The target was large ribosomal subunit protein uL6.

Target sequence: MSRIGKMPIPIPQGVTVNILDGNVVEVKGPKGALKKEFHPEMKIEIVDNAIVVKRNSDKPFYKALHGTTRALLNNMVVGVTKGFSKRLIINEKTYKGEVKGRKVQFELGYSHPILMDIPEGLNVTIEGQVITVSGIDKEAVGAFAQKIRHLRKVDPYKVKGIIYEGEKIRRKAGKTVASGK

Starting nanobody, numbered sequentially along the chain: DVQLVESGGGLVQPGGSLRLSCAASGFTFSTYNMGWFRQAPGKEREFIGAIDGEGGSTYYADSEQGRFTISRDNSKNTLYLQMNSLRPEDTAVYYCAKGPGGNTIYFGVPGFTYWGQGTLVTVSS

Predicted structure:
Amino acid sequence: MSRIGKMPIPIPQGVTVNILDGNVVEVKGPKGALKKEFHPEMKIEIVDNAIVVKRNSDKPFYKALHGTTRALLNNMVVGVTKGFSKRLIINEKTYKGEVKGRKVQFELGYSHPILMDIPEGLNVTIEGQVITVSGIDKEAVGAFAQKIRHLRKVDPYKVKGIIYEGEKIRRKAGKTVASGK
Amino acid sequence: DVQLVESGGGLVQPGGSLRLSCAASGFTFSTYNMGWFRQAPGKEREFIGAIDGEGGSTYYADSEQGRFTISRDNSKNTLYLQMNSLRPEDTAVYYCAKGPGGNTIYFGVPGFTYWGQGTLVTVSS
């Protein structure tokens, strides 16, 4: 009846996956456990030691939901085994960051430093100009990394700020119109 | 302020049982995952297990041999650790710890940010 999405998600050694009432999936691995409720139209099954997601329709909404559901399940498996990390670069030598217990402090050229709480379950390390945010919940890691990046976004006129590692920066000439500025 | 206070530790003979309690205050207890850890003399803090907020799901370290049971009573803001068939190797300071809210449960120290002061369990003849 329904069409199976492209690829089953293999369940690695040391990972347990449980399908619970209400279309809740629990993924347990060496680093921890994650639970998530999925859309009731997405049928999630364990077949041949792999997670399989099925949809009942080929309509664009259900195809998109099917792909998203598979991606989120895969992230849960990766999170409880390998974990996730996001690296950011402080793209200015005079800026700095320092981890202070469960807080991180940044000096980013504003009139006073910025102090942020590190969310429960995440870790932050800073070595030189490289900030690493890590945890088992990919969404939480990404969200906090984005908050850090937004403390001083690199704009098209100045390249000073915080960027994701490997991010390409699009530049514009300065507003003052001075040639070669 | 988040406060976690363990109690129920003491001296017990090998083969005996103890029930530890952790009284929690300063947060909405039922929405947060909780964990039990222990630290034997000269060793690092070791994960025992964790329990989710309202769902009652429990998770135990792979080294756990089924002798310990984690439970909670959300009406009393209390976390419990029932320890059976105690051995001299179980001698340690036992800590309860507050994890993140929601559906993320960690199996190690980095996932827990608030800790009790601990209660000593001594297993000896």
């Amino acid at each position: 009846m329904s069409r199976i999405g492209k690829m089953p998600i293999p369940i690695p050694q040391g990972v347990t996956v449980n399908i619970l009432d209400g279309n809740v999936v629990e993924v347990k691995g060496p680093k921890g456990a994650l639970k998530k409720e999925f859309h009731p139209e997405m049928k999630i099954e364990i077949v041949d030691n792999a997670i399989v997601v099925k949809r009942n329709s080929d309509k664009p909404f259900y195809k998109a939901l099917h792909g998203t559901t598979r991606a989120l399940l895969n992230n849960m498996v990766v999170g409880v085994t390998k974990g996730f990390s996001k690296r950011l670069i402080i793209n200015e030598k005079t800026y700095k960051g320092e981890v202070k217990g469960r807080k991180v402090q940044f000096e980013l050229g504003y009139s006073h430093p910025i102090l942020m709480d590190i969310p429960e379950g995440l870790n932050v390390t800073i070595e030189g100009q490289v900030i690493t945010v890590s945890g088992i919940d990919k969404e939480a890691v990404g969200a906090f990394a984005q908050k850090i990046r937004h403390l001083r976004k690199v704009d098209p006129y100045k390249v000073k700020g915080i960027i994701y590692e490997g991010e390409k920066i699009r530049r514009k000439a300065g507003k003052t119109v001075a040639s070669g500025k | 302020d988040v406060q976690l206070v363990e109690s129920g530790g003491g001296l017990v003979q090998p083969g005996g049982s103890l029930r530890l309690s952790c009284a929690a205050s300063g947060f909405t207890f039922s929405t947060y995952n909780m964990g039990w850890f222990r630290q034997a003399p000269g060793k690092e803090r070791e994960f025992i297990g964790a329990i989710d907020g309202e769902g009652g799901s429990t998770y135990y370290a792979d080294s756990e041999q089924g002798r310990f049971t984690i439970s909670r009573d959300n009406s009393k803001n209390t976390l419990y650790l029932q320890m059976n068939s105690l051995r001299p190797e179980d001698t340690a300071v036992y800590y309860c710890a507050k994890g993140p809210g929601g559906n993320t449960i960690y199996f190690g120290v980095p996932g827990f940010t608030y800790w009790g002061q601990g209660t000593l369990v001594t297993v000896s003849s």

All structures and effects described here were computed by structure prediction, and no binding was measured.

## Candidate 1: G55D

The change G55D placed an aspartate in CDR2 of the binder, where the glycine had made no persistent contact with the target. Predicted affinity was lower than for the starting design, which was retained. The variant could not be placed on the target with confidence, so its contacts offered no explanation.

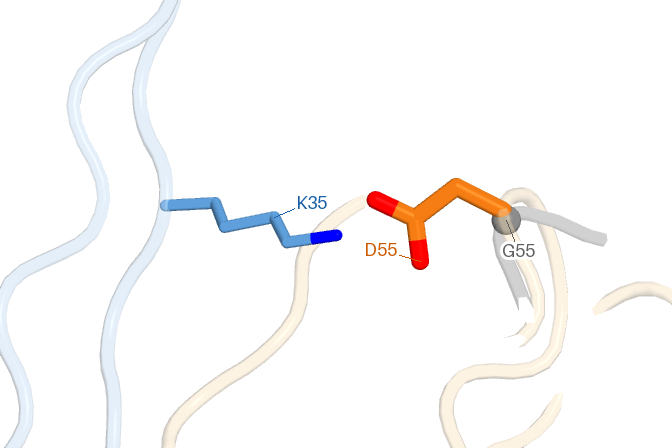
G55D overlaid on the earlier pose near target K35, with the old side chain in gray, the new one in orange and target residues in blue. Throughout, dashed lines are the polar contacts of just the one model drawn; the discussion ignores those that don't recur across predictions.

## Candidate 2: Y59R and K98S

Y59R replaced a CDR2 tyrosine that hydrogen-bonded to target E26 and lay against E26, K28 and A33. K98S replaced a CDR3 lysine that formed a salt bridge with target E120. The pair lowered predicted affinity relative to the start and was dropped. No reliable binding mode emerged. Serine cannot supply the charge that had paired with E120, and arginine may be unwelcome beside target K28, but the two effects were not separated.

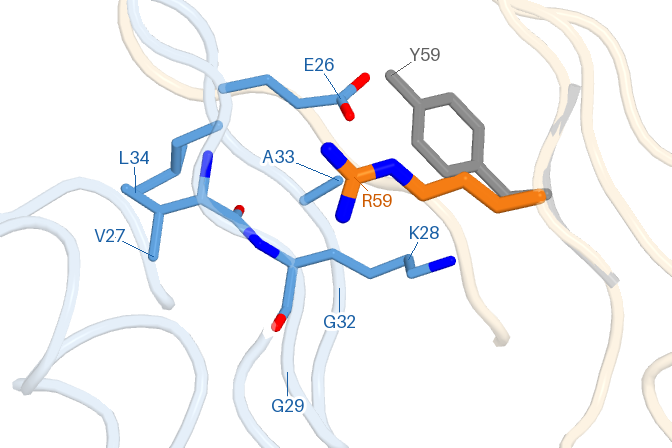
Y59R overlaid on the earlier pose, with target E26, K28, A33 and their neighbours.

## Candidate 3: S57K and T104F

This candidate combined S57K in CDR2 with T104F in CDR3. The serine had hydrogen-bonded to target K35, and the threonine had rested against target L34 and I136. Compared with the start, predicted affinity was lower, and neither change was kept. The modelled pose was uncertain. A lysine could have been repelled by K35, or a phenyl ring could have been too large for the threonine's site.

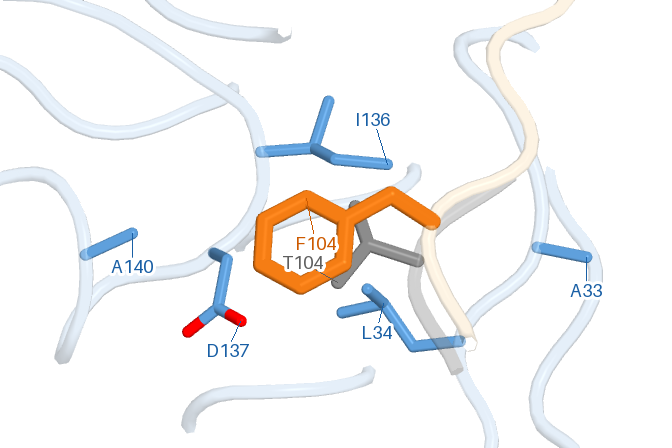
T104F with target A33, L34, I136, D137 and A140.

## Candidate 4: I105L and Y106L

Adjacent CDR3 residues became leucine through I105L and Y106L. The main chain of I105 had hydrogen-bonded to that of target A33, while Y106 had lain against target G121 and I136 and hydrogen-bonded to their backbones. Predicted affinity came out lower, leaving the start as the best design so far. The new contacts could not be assigned reliably. Leucine lacks the tyrosine's ring and hydroxyl, a plausible cost, although the altered branching at 105 may also have mattered.

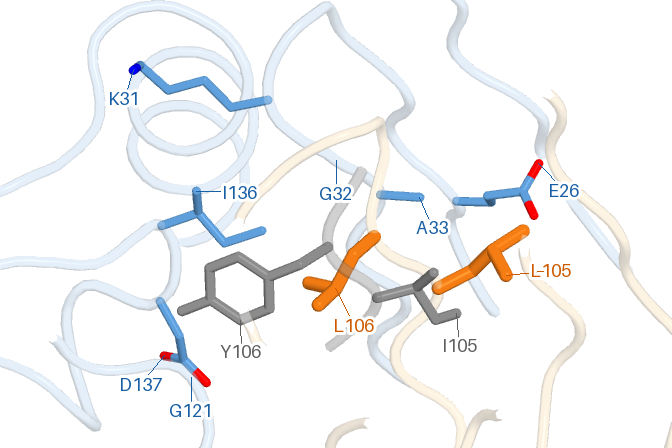
I105L and Y106L overlaid on the earlier pose, with target residues including A33, G121 and I136.

## Candidate 5: N103G

N103G removed the side chain of a CDR3 asparagine that touched target K35 and shared a main-chain hydrogen bond with it. Predicted affinity was higher, and this became the best design so far. The glycine preserved the main-chain bond, and binder I105 now also packed against target A33. Because A33 and K35 lie in a target strand, the smaller, more flexible residue may have let the loop settle more closely along that strand.

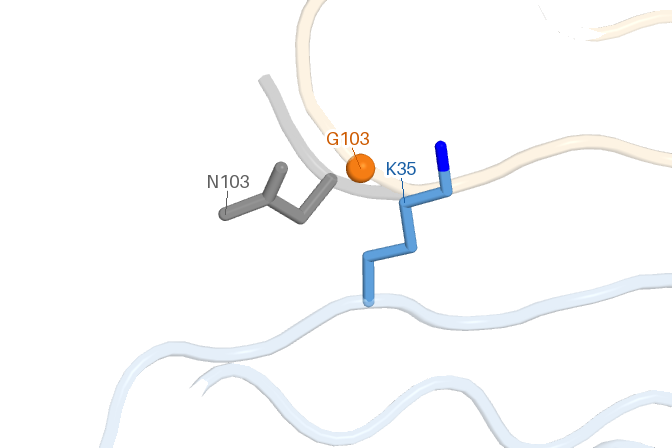
N103G beside target K35.

## Candidate 6: Y59F and I105R

Y59F and I105R were added to the N103G design. There, Y59 had hydrogen-bonded to target E26 and touched E26 and A33, while I105 had met A33 through both packing and backbone pairing. The result was a far lower predicted affinity, and both changes were discarded. No dependable pose was obtained. Loss of the hydroxyl that engaged E26 could have contributed, as could a long, charged side chain at a small nonpolar contact.

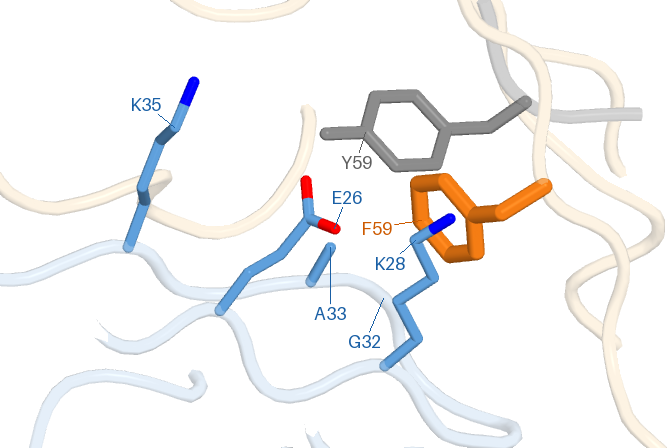
Y59F with target E26, K28, G32, A33 and K35.

## Candidate 7: I105L and T113N

Here I105L altered the binder residue paired with target A33, and T113N replaced a CDR3 threonine that leaned on target R102. Predicted affinity was much lower than for the N103G design, which stayed in place. The complex was too uncertain for its contacts to be read. Isoleucine and threonine both branch at the beta carbon, which favors an extended backbone, and losing that shape may have mattered at the strand-pairing position 105. Neither change was tested alone.

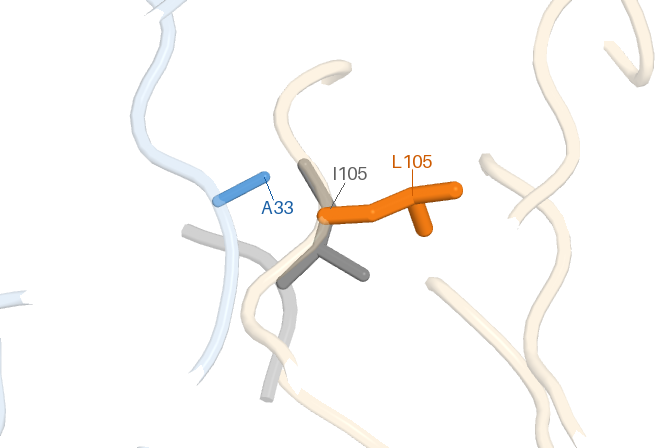
I105L overlaid on the earlier pose beside target A33.

## Candidate 8: S57R and T113Y

S57R and T113Y enlarged two binder residues, the serine that hydrogen-bonded to target K35 and the threonine that touched target R102. Together they gave a far higher predicted affinity and were carried forward with N103G. R57 lay against target E26 and formed a salt bridge with it, in place of the serine's bond to K35. Y113 kept the contact with R102. The new charge pair seemed the likelier source of the gain, though this candidate did not isolate it. Lysine at 57 had brought no such gain alongside T104F, so either arginine's reach and geometry mattered or the accompanying changes decided the results.

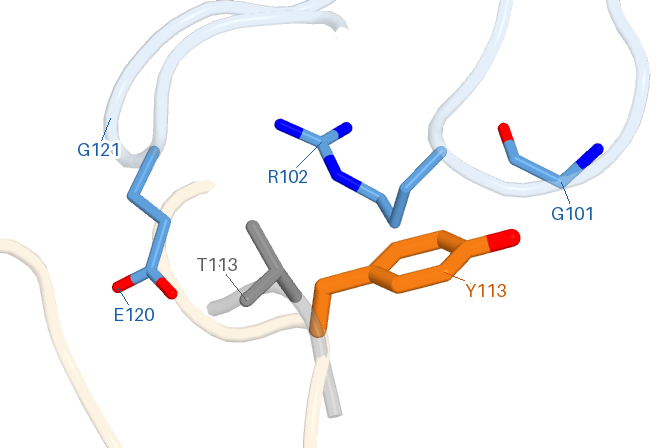
T113Y with target G101, R102, E120 and G121.

## Candidate 9: G55D and R57S

Within CDR2, G55D replaced a glycine with no lasting target contact, and R57S replaced the arginine paired with target E26. Predicted affinity fell far below that of candidate 8, which remained the best design so far. The variant had no trustworthy pose. Removing a positive charge and adding a negative one probably made the loop a poorer match for E26. Y113 was still present and did not offset these changes.

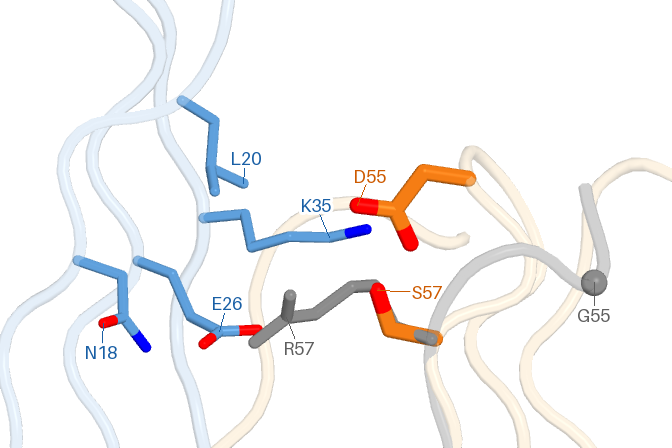
R57S and G55D overlaid on the earlier pose, with target N18, L20, E26 and K35.

## Candidate 10: F112Y and Y113T

In CDR3, F112Y added a hydroxyl to a ring that made no consistent target contact, and Y113T restored threonine at the position touching target R102. This candidate had higher predicted affinity than candidate 8 and replaced it, so the design now carried S57R, N103G and F112Y. Y112 likewise made no consistent contact, and T113 still touched R102, leaving the gain unexplained by the contacts. The result did suggest that a large ring at 113 was dispensable.

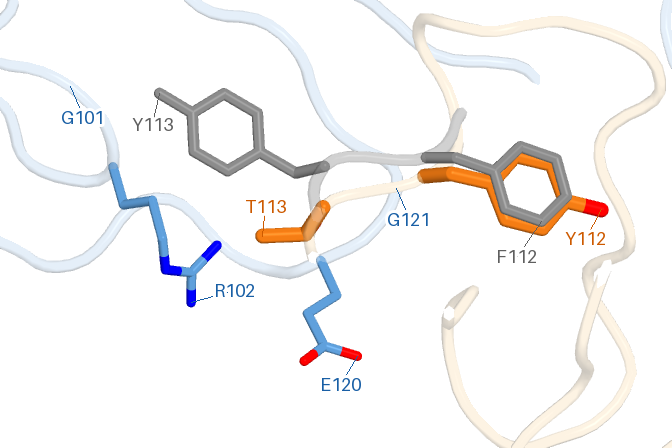
F112Y and Y113T with target G101, R102, E120 and G121.

## Candidate 11: G55D

G55D was made alone in candidate 10, where the glycine still had no regular partner on the target. Predicted affinity was essentially unchanged, and the glycine was kept. D55 formed a salt bridge with target K35, but binder R57 now also lay close to that lysine, so repulsion may have cancelled the attraction. The same change had been unfavorable in the starting design, suggesting that its effect depended on the surrounding sequence.

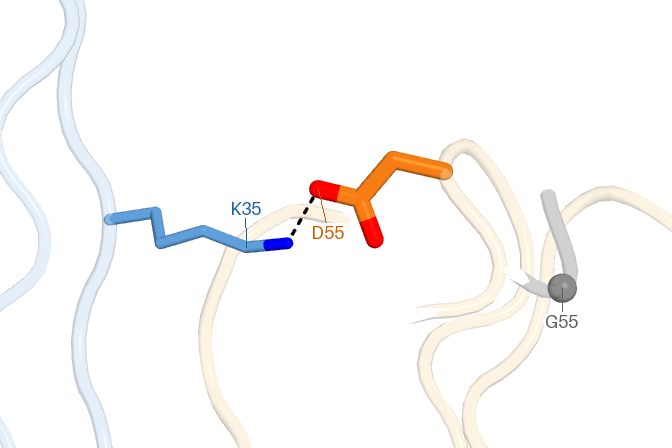
G55D near target K35, with the previous binder overlaid on the new pose.

## Candidate 12: P100T and T104Y

P100T replaced a CDR3 proline that sat against target E120 and G121. T104Y replaced the threonine that touched target L34 and I136 and, in candidate 10, hydrogen-bonded to D137. A far lower predicted affinity followed, and the pair was set aside. T100 only grazed E120, while Y104 touched L34 and D137 without the hydrogen bond or the I136 contact. Elsewhere, binder Y106 lost its bonds to the backbones of target G121 and I136, binder R57 came near the like-charged target K35, and binder T113 gained contact with E120. The bulkier residue at 104, the loss of proline's rigidity, or both may have shifted CDR3.

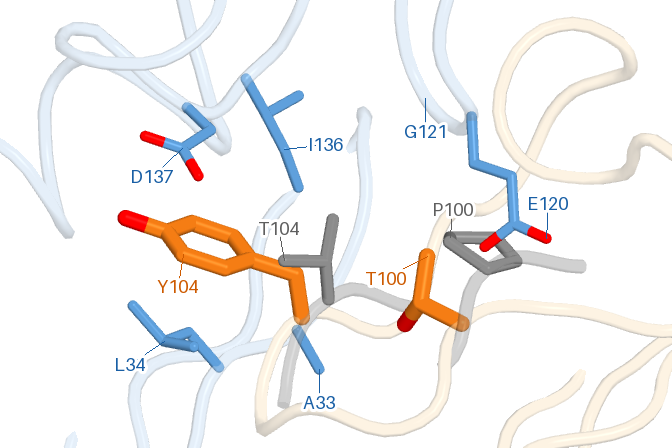
P100T and T104Y with target residues including L34, E120, G121, I136 and D137.

## Candidate 13: P100R and Y106I

The proline beside target E120 and G121 was changed by P100R, together with Y106I at the tyrosine bonded to the backbones of target G121 and I136. Relative to candidate 10, predicted affinity was much lower, and neither change was adopted. R100 touched E120 and made a backbone hydrogen bond with it, while I106 still contacted G121 and I136 but without hydrogen bonds. Binder P110 gained a main-chain bond to G121, binder T113 left target R102 to touch and hydrogen-bond with E120, and binder F107 lost contact with target A33. The loop appeared to have rearranged, with new contacts that did not compensate for losing the tyrosine, the proline or both.

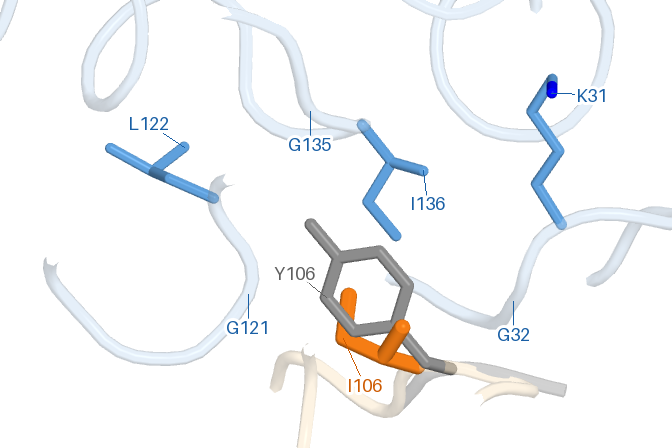
Y106I with target K31, G32, G121, L122, G135 and I136.

## Candidate 14: T113A and Y114W

At the end of CDR3, T113A shortened the residue resting on target R102, and Y114W enlarged one that only brushed target E120. Predicted affinity stayed about level, and candidate 10 was retained. A113 still touched R102, and W114 hydrogen-bonded to E120. That bond may have been worth little in competition with water, or a small gain at one position may have balanced a small loss at the other.

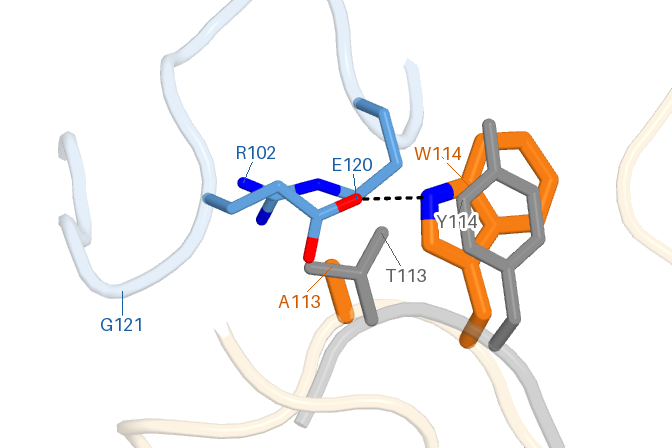
T113A and Y114W with target R102, E120 and G121.

## Candidate 15: R57N and Y106H

R57N replaced the arginine salt-bridged to target E26, and Y106H replaced the tyrosine that lay against and hydrogen-bonded to target G121 and I136. Predicted affinity was far lower than for candidate 10, and the changes were rejected. No convincing pose was found. Asparagine cannot form a salt bridge, and histidine may be too short to reach the backbone groups engaged by the tyrosine, so either change could have been responsible.

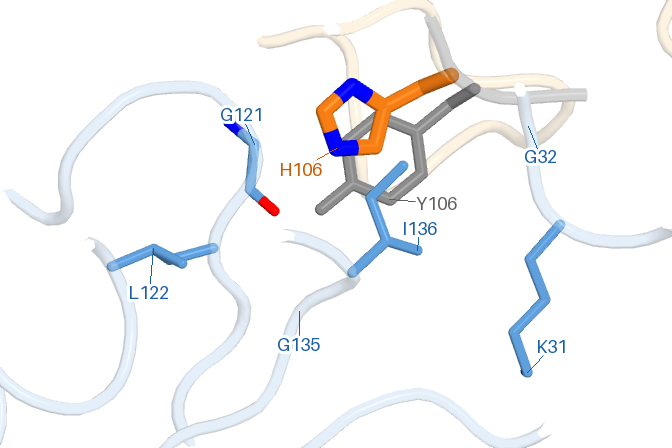
Y106H with target K31, G32, G121, L122, G135 and I136.

## Final design and target preferences

The best design overall was candidate 10, carrying S57R, N103G and F112Y. Its predicted affinity was far higher than that of the start, and its interface was modelled with confidence.

Final sequence: DVQLVESGGGLVQPGGSLRLSCAASGFTFSTYNMGWFRQAPGKEREFIGAIDGEGGRTYYADSEQGRFTISRDNSKNTLYLQMNSLRPEDTAVYYCAKGPGGGTIYFGVPGYTYWGQGTLVTVSS

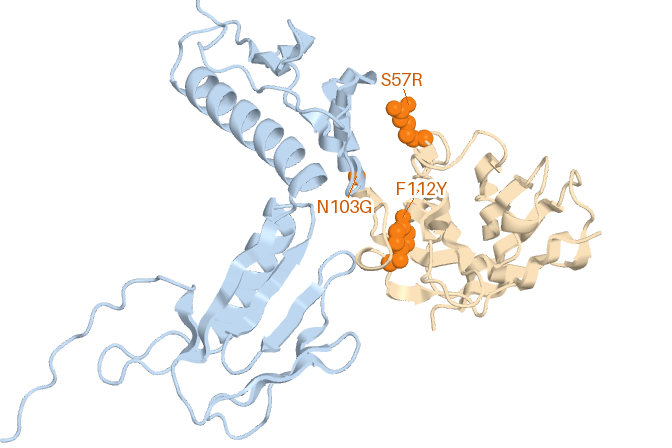
The whole final complex, with the target in pale blue, the binder in pale orange and side chains that differ from the start as orange spheres.

The predictions favored a CDR3 that paired its backbone with the target's, through binder G103, I105 and F107 opposite target K35, A33 and K31. Glycine was preferred to asparagine at 103, the only gain traced to a single change. Isoleucine at 105 covered A33, and the ring of F107 spread over target K28 and K31 to A33. Against the neighbouring target loops, the preferred binder had a rigid proline at 100, a small hydrogen-bonding threonine at 104 and a tyrosine at 106 able to reach the backbones of G121 and I136.

Around this core, the predictions favored complementary polar groups: arginine at 57 and tyrosine at 59 for target E26, aspartate at 52 for target K35, and lysine at 98 for target E120. Binder position 113 was permissive, since alanine, threonine and tyrosine all reached target R102, and Y112 had no evident role at the interface.

The predictions gave no reason to add an acid at binder position 55. They disfavored candidates with an aromatic ring at 104, leucine or arginine at 105, or replacements for R57, Y59, K98, P100 or Y106, although these changes were all made in pairs and their individual costs remained uncertain.